# A helical minibinder against a bacterial lysozyme inhibitor

An arginine stands out among the mostly hydrophobic and small polar side chains of this binding site, which is built largely from β-strands. It belongs to the target, the membrane-bound lysozyme inhibitor of c-type lysozyme from Hyphomicrobiales.

Target sequence: MKKLYFATALLSLLAPAAYAQTVDPVIDACKSTGLIALQQKSPDITDLTIDLESVAVSATTAKIEDVPLKTVVLGESYVVRGAKSGKPDRFVCLVGDKGKVLLTFFTSK

Starting minibinder, 74 residues long: LKEFERAIKIVSKGIKETKSGLKRFNLKNAKIILVALYQVAIEGEEDGEERRFIERNREFIDDLIDLFVSEAQN

In silico complex, binder last:
């Protein structure tokens, strides 16, 4: 008598989505902190738009003066001044524990 | 990996040699970025998410290395 191989496990599709949900708060933190930092140098900046399709996220093990880094984010963004959006810039965002952004860096494409 | 190691050495030398507080601050931040990416690249020697991250962003990463090395040597 043969056993039937009725497996299991259509839930694997949810695991990537759950991982992506964790990344979304990090991107929001990068946007919020980046906008504040940019506005300190250029107060006419009104918004920062993240190109979500350009974003890449990776874990890292580096430290900033005894504060551990957890995540590095790379991507493209647009600085908005009033109603006018600028050319795409590229950014680096370094994130530590509890989603705390430790460093943002913006450079032209 | 040698490219990251070389860049980190050059930026570290620039940090020590500059007399400008603003330039030293900028170079310290550049070094932090390089070290963070270097750690990802070490993990990326094996096939996996880190390798895909490095390969997907190779052009940007190379541009960052060139930019930070240039600033350190300027």
């Amino acid at each position: 008598m043969k056993k039937l191989y009725f497996a299991t496990a259509l839930l694997s599709l949810l695991a990537p989505a759950a991982y992506a949900q964790t990344v979304d708060p990090v991107i929001d933190a990068c946007k919020s902190t980046g906008l504040i930092a940019l506005q300190q140098k250029s107060p006419d900046i009104t918004d920062l738009t993240i190109d979500l399709e350009s974003v890449a996220v990776s874990a890292t093990t580096a430290k900033i003066e005894d504060v551990p880094l957890k995540t590095v984010v790379l991507g493209e963004s647009y600085v908005v001044r009033g109603a006018k959006s600028g050319k795409p810039d590229r950014f680096v965002c370094l994130v530590g524990d509890k989603g705390k952004v430790l460093l943002t860096f913006f450079t032209s494409k | 990996l040698k490219e990251f190691e070389r860049a980190i050495k050059i930026v570290s030398k620039g940090i020590k040699e500059t007399k400008s507080g603003l330039k030293r601050f900028n170079l310290k931040n550049a070094k932090i970025i390089l070290v963070a990416l270097y750690q990802v690249a070490i993990e990326g020697e094996e096939d996996g998410e880190e390798r895909r991250f490095i390969e997907r962003n190779r052009e940007f990463i190379d541009d960052l290395i060139d930019l930070f090395v240039s600033e350190a040597q300027n």

All structures here are computer models, and every effect on binding is predicted from them rather than measured.

The binder initially meets the target with helices 2 and 3. Helix 2 lays Ile32 and Ile33 against a hydrophobic patch that includes target Leu103. Helix 3 places Phe53 and Phe60 against target Leu74, while its Asp63 forms a salt bridge with that arginine, Arg90. Each candidate makes one or more swaps in the working design, the best binder so far, and is compared with it.

## Helix 2 and the target's strand and loop around Thr60

The first candidate combines I33V, A36M, L37W and D63W, and is predicted to weaken binding greatly. Before the swaps, Ile33 rests on target Val92, Leu103 and Phe105, Ala36 sits against target Leu94, Leu37 grazes the target, and Asp63 makes its salt bridge. Afterward, the binder cannot be placed reliably. Crowding by larger side chains and loss of the charge pair are plausible causes, but neither can be singled out.

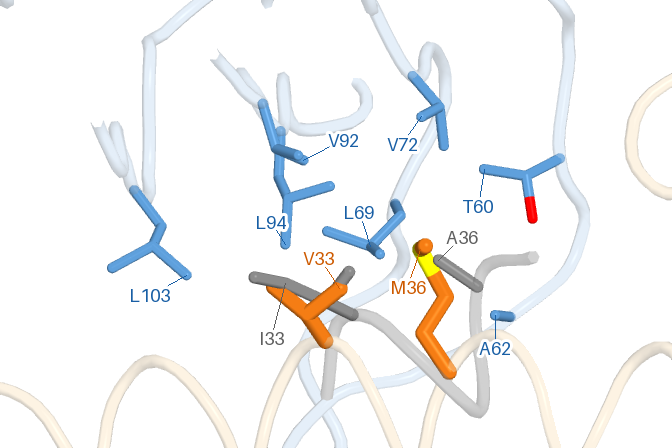
A36M and I33V near target Thr60, Val92, Leu94 and Leu103, with old side chains in gray, new ones in orange and target residues in blue. Dashes in these pictures mark polar contacts in a single prediction; some don't hold up in repeat predictions, and the text doesn't count them.

With E50Q, in helix 3, predicted affinity increases. Glu50 only brushes target Ser58, whereas Gln50 hydrogen-bonds to the backbone of target Ala59. An amide can donate a hydrogen bond where a carboxylate cannot, which may explain the gain. Helix 2 also changes its hold: Glu43 now lies against target Thr60 and hydrogen-bonds to Thr61, while binder Ala36 loses its backbone hydrogen bond and Val40 its packing. This becomes the working design.

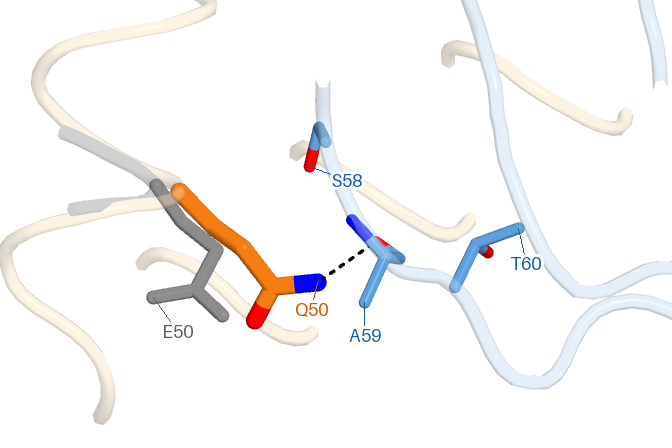
E50Q beside target Ser58, Ala59 and Thr60.

N29D, in helix 2, is predicted to impair binding severely. Both asparagine and aspartate lie against target Leu103, and elsewhere binder Phe60 loses touch with target Thr107. Since the two side chains are nearly the same shape, the likely cost is a negative charge next to a hydrophobic surface. Asn29 stays.

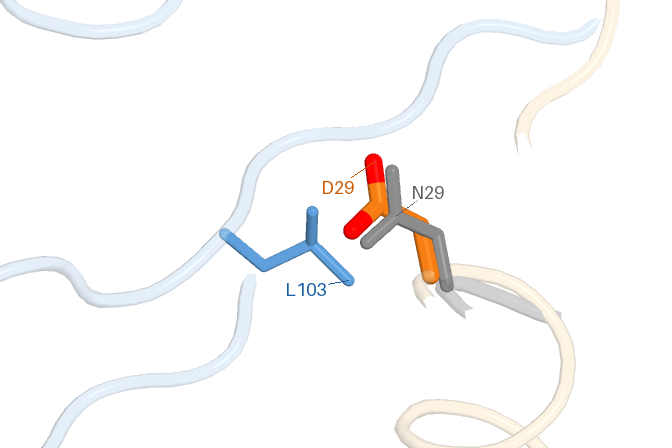
N29D next to target Leu103.

The candidate carrying A30H and V35L in helix 2, with R52M and S70K in helix 3, is expected to be a stronger binder. None of the old residues contacts the target consistently, and of the new ones only His30 grazes it, at Phe105. Some packing is even lost, including binder Leu64 on target Val92, so the contacts do not explain the gain. All four swaps are carried forward.

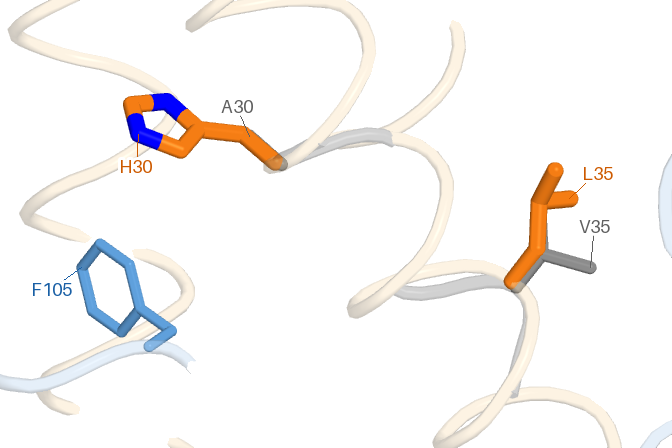
A30H and V35L, shown with target Phe105.

Combining I32P, E43D, N57S and F68M makes predicted affinity decrease sharply. Pro32 keeps the isoleucine's contact with target Ile64 but loses Leu103, and proline tends to disrupt helices. The shorter Asp43 still hydrogen-bonds to target Thr61 but no longer to Thr60. Ser57 retains little of the asparagine's contact with target Leu74, and Met68 leaves target Phe105. Binder Gln50 also loses its hydrogen bond. Despite gains elsewhere, any of these losses could contribute.

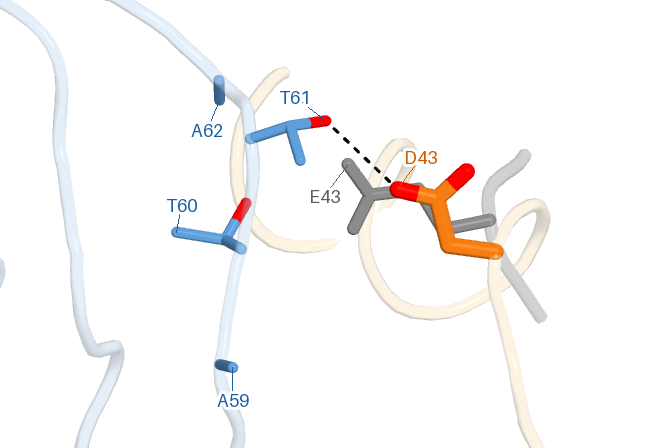
E43D beside target Ala59, Thr60, Thr61 and Ala62.

N29D returns, now in the updated working design, and is predicted to weaken binding. The side chain again stays on target Leu103, while binder Asp63 and Leu67 lose packing against target Arg90 and Phe105, respectively. The penalty is smaller this time, but its appearance in both backgrounds supports the inference that this spot suits a neutral amide better than a carboxylate.

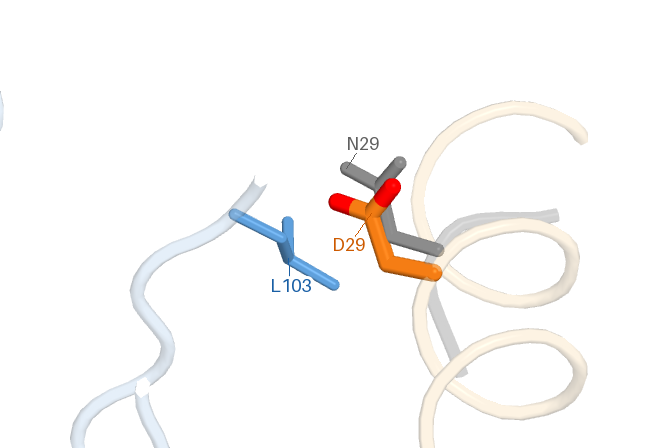
N29D and the neighboring target Leu103.

## Helix 3 on the target's strands, and the binder's loops

Together, H30F, A36I, F53V and F60Q are predicted to impair binding greatly. In helix 2, Phe30 settles onto target Phe105, and Ile36 adds target Leu69 to the existing contact with Leu94. In helix 3, Val53 keeps target Ala56 and Ser58 but gives up Val57, Val72 and Leu74. Binder Gln60 trades much of the ring's packing for a hydrogen bond to the backbone of target Phe91. Lost aromatic coverage may outweigh the additions, though this candidate cannot separate the swaps.

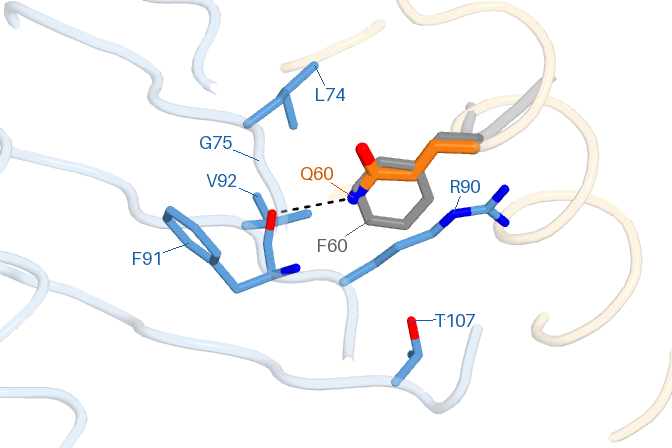
F60Q among target Leu74, Arg90, Phe91, Val92 and Thr107.

The loop swaps L1M and D47S are predicted to strengthen binding. Neither position has a lasting contact with the target before or after, and the only interface change is that binder Leu67 comes off target Phe105. The contacts offer no explanation. Both swaps join the working design.

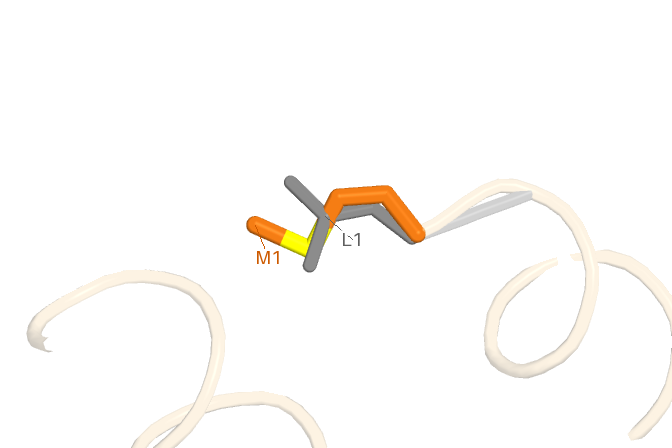
L1M, with no target residue near enough to draw.

A candidate with E43Y, F53T, I61Y and D63Y is expected to be a much weaker binder. Tyr43 loses the glutamate's hydrogen bonds to target Thr60 and Thr61. Thr53 merely skims target Ala56, where phenylalanine covers a broad patch. Tyr61 sits more firmly on target Leu74, and Tyr63 reaches target Thr107 and Lys109, but the salt bridge is gone, as is binder Gln50's hydrogen bond. The added packing apparently cannot replace such well-matched interactions.

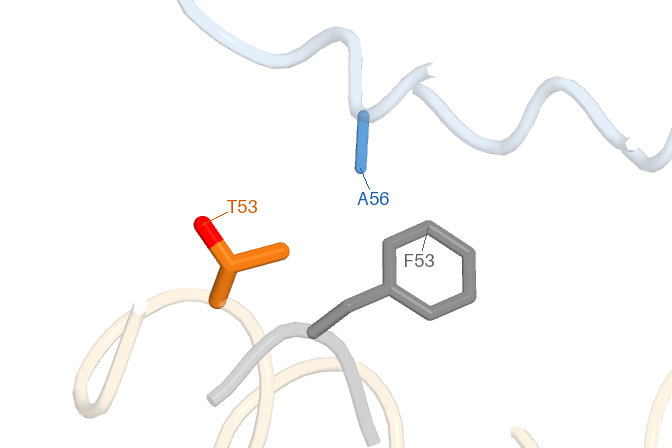
F53T near target Ala56, with the old binder laid onto the new pose.

Predicted affinity decreases with N57V, in helix 3. Valine touches target Leu74 just as asparagine does, but the flanking rings lose contacts: Phe53 with target Val72, and Phe60 with target Phe91 and Thr107. Binder His30 and Arg56 gain contacts without making up the difference. A β-branched side chain may fit this helix poorly, even opposite a hydrophobic partner, and Asn57 is kept.

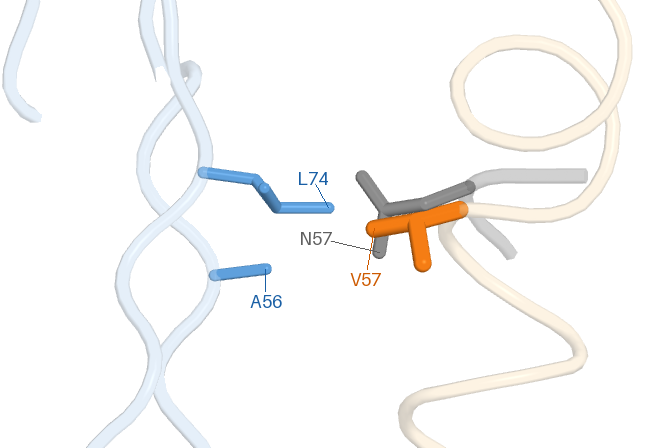
N57V with target Ala56 and Leu74.

K19D leaves predicted affinity about the same. This swap reverses a charge in a binder loop, but neither side chain engages the target, which probably explains the indifference. The working design keeps Lys19.

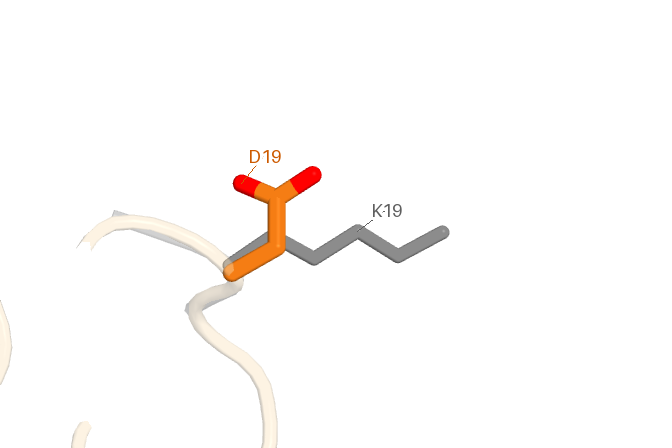
K19D, with no target residue within drawing range.

E55R, in helix 3, is predicted to have little effect on binding. Although this helix forms much of the interface, neither Glu55 nor Arg55 holds a contact with the target. The direction a side chain points can matter more than the helix it belongs to. The swap is not retained.

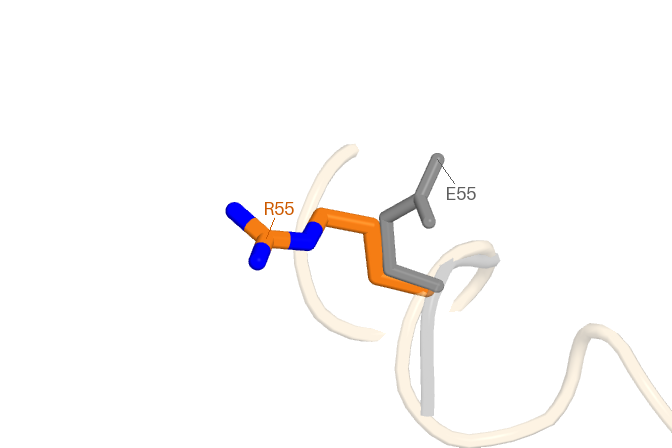
E55R, with no target residue close enough to show.

## The binder face opposite target Arg90 and Phe105

With F60Q alone, predicted affinity is essentially unchanged. Phe60 spans target Leu74, Arg90, Phe91, Val92 and Thr107. Glutamine still lies against target Leu74 and Arg90 and adds a hydrogen bond to the Phe91 backbone, so the ring appears dispensable. This suggests that the earlier drop involving F60Q depends on its companion swaps, although the background differs slightly. Phe60 remains in the working design.

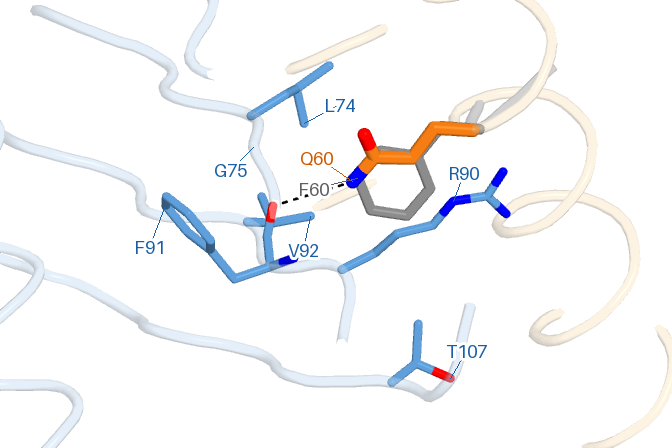
F60Q facing target Leu74, Arg90, Phe91 and Val92.

Pairing I32L with F60V is expected to give a binder of similar strength. Leu32 keeps target Ile64 but loses Leu103, and Val60 retains only target Arg90. Elsewhere, binder Val40 and Leu67 pick up target Ser58 and Thr107, respectively, perhaps compensating. Valine's side chain cannot hydrogen-bond, so tolerance at position 60 does not seem to require glutamine's bond. Neither swap is adopted.

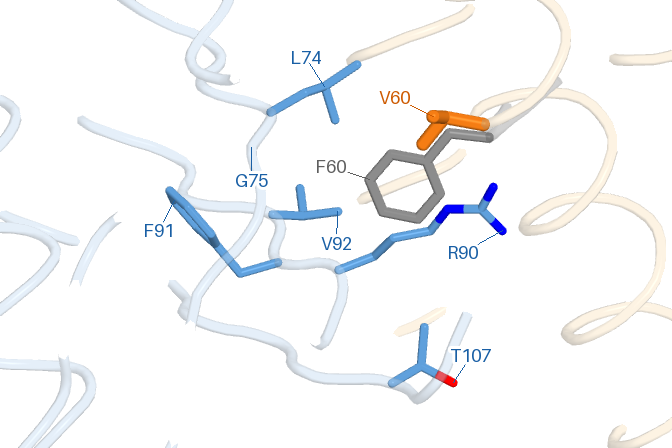
F60V among target Leu74, Arg90, Val92 and Thr107.

H30M, in helix 2, makes no clear difference to predicted binding. Methionine gives up the histidine's faint contact with target Phe105, while binder Leu67 regains its place on that ring. His30 stays, though its contact seems to contribute little.

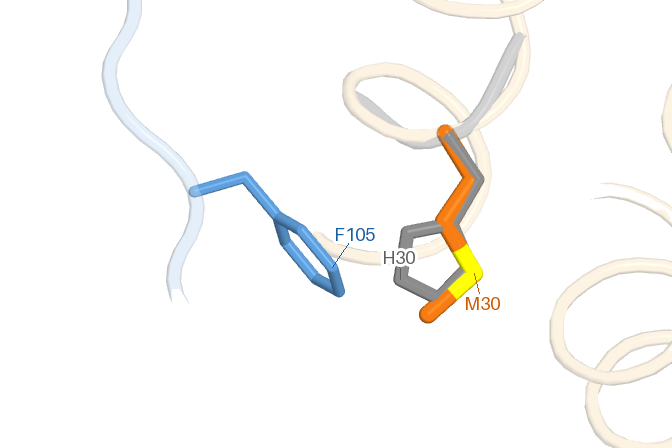
H30M near target Phe105.

For H30N, predicted affinity holds roughly level. Asparagine grazes target Phe105 much as histidine does, and the remaining contacts are unaltered. Taken with the methionine result, this suggests that the histidine ring is not specifically needed. The working design is unchanged.

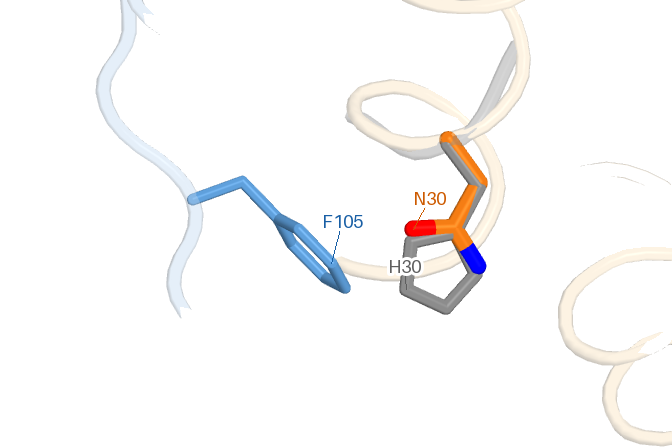
H30N near target Phe105.

The helix 3 swaps Q50H, F53I, N57R and L64W are predicted to weaken binding substantially. His50 loses the hydrogen bond to target Ala59, and Ile53 keeps none of the phenylalanine's contacts. Arg57 stays on target Leu74 and adds a hydrogen bond to Ser58. Binder Trp64 spreads beyond target Phe105 onto Arg90, Phe91, Val92 and Thr107, largely surface that binder Phe60 now vacates. The tryptophan may therefore mostly replace existing packing, leaving the losses at positions 50 and 53 uncompensated.

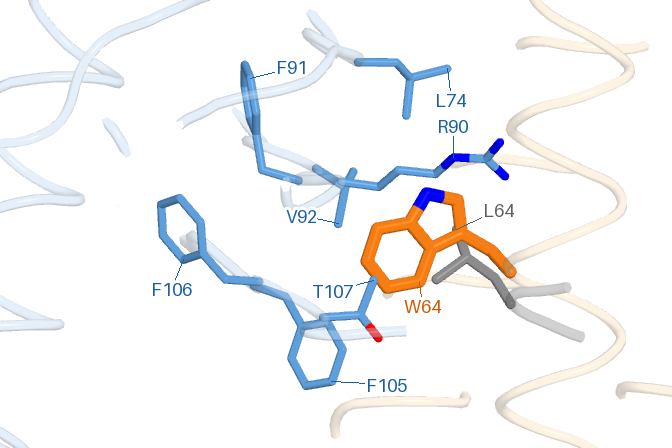
L64W with target Arg90, Phe91, Val92, Phe105 and Thr107.

## Binder positions outside the contact surface

With I15E, R24K, R51K and V69I, predicted binding stays about where it is. These positions are spread over all three helices, and none makes a persistent target contact in either form. That, along with the conservative nature of all but I15E, is consistent with the flat result. The swaps are not carried forward.

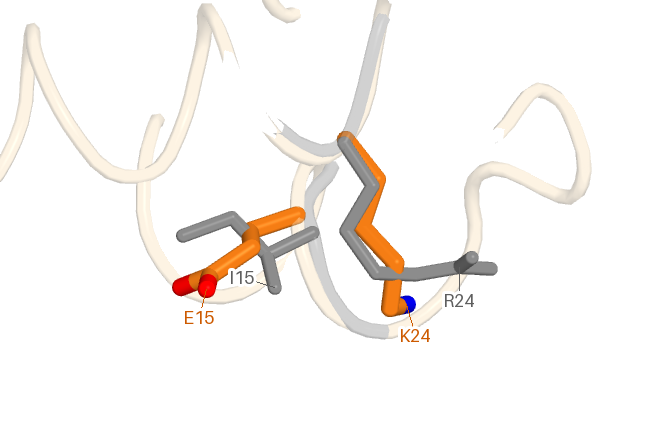
I15E and R24K, with no target residue near enough to appear.

M1F, at the binder's amino terminus, is predicted to impair binding severely. Neither methionine nor phenylalanine makes a stable contact with the target, so the contacts leave this large effect unexplained. Met1 is kept.

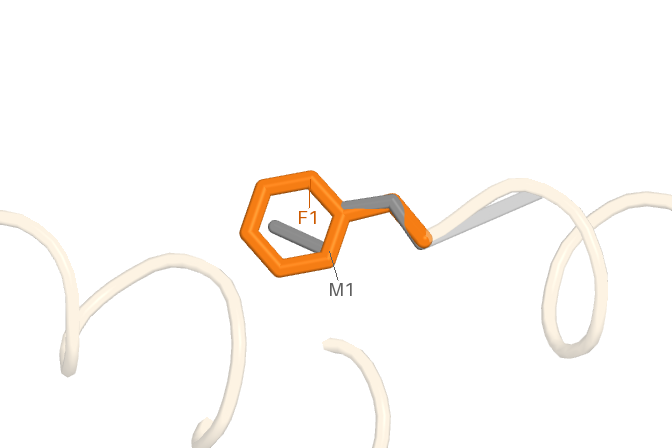
M1F, with no target residue close enough to draw.

## The whole interface

The best design overall carries L1M, A30H, V35L, D47S, E50Q, R52M and S70K, and is expected to be a much stronger binder than the starting design. Its interface is modelled with confidence.

Final sequence: MKEFERAIKIVSKGIKETKSGLKRFNLKNHKIILLALYQVAIEGEESGEQRMFIERNREFIDDLIDLFVKEAQN

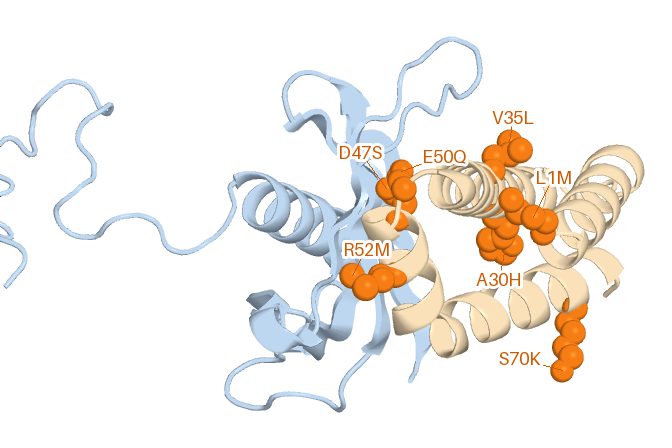
The final complex, with the target in pale blue, the binder in pale orange and side chains that differ from the start as orange spheres.

The predictions favor a binder that covers the target's hydrophobic strands and meets the nearby polar groups with matching partners. On helix 2, Ile32, Ile33 and Ala36 supply nonpolar packing over target Ile64, Val92, Leu94, Leu103 and Phe105. On helix 3, Leu64 and Phe68 rest on target Phe105, while Phe53 bridges target Ala56 to Ser58, Val72 and Leu74. A large aromatic side chain looks preferable at binder position 53: every candidate that replaces it loses much predicted affinity, though always alongside other swaps. Position 60, despite its broad contacts, tolerates smaller residues.

Among the polar contacts, the clearest predicted gain comes from glutamine at binder position 50, bonded to the backbone of target Ala59. The favored design also keeps Glu43 for target Thr60 and Thr61, and Asp63 for target Arg90, although neither is tested alone. Asparagine is preferred to aspartate at binder position 29 and to valine at 57.

The predictions argue against a negative charge beside target Leu103, against phenylalanine at the binder's amino terminus and, less directly, against proline in helix 2 or bulky aromatics added at the expense of hydrogen bonds and the salt bridge.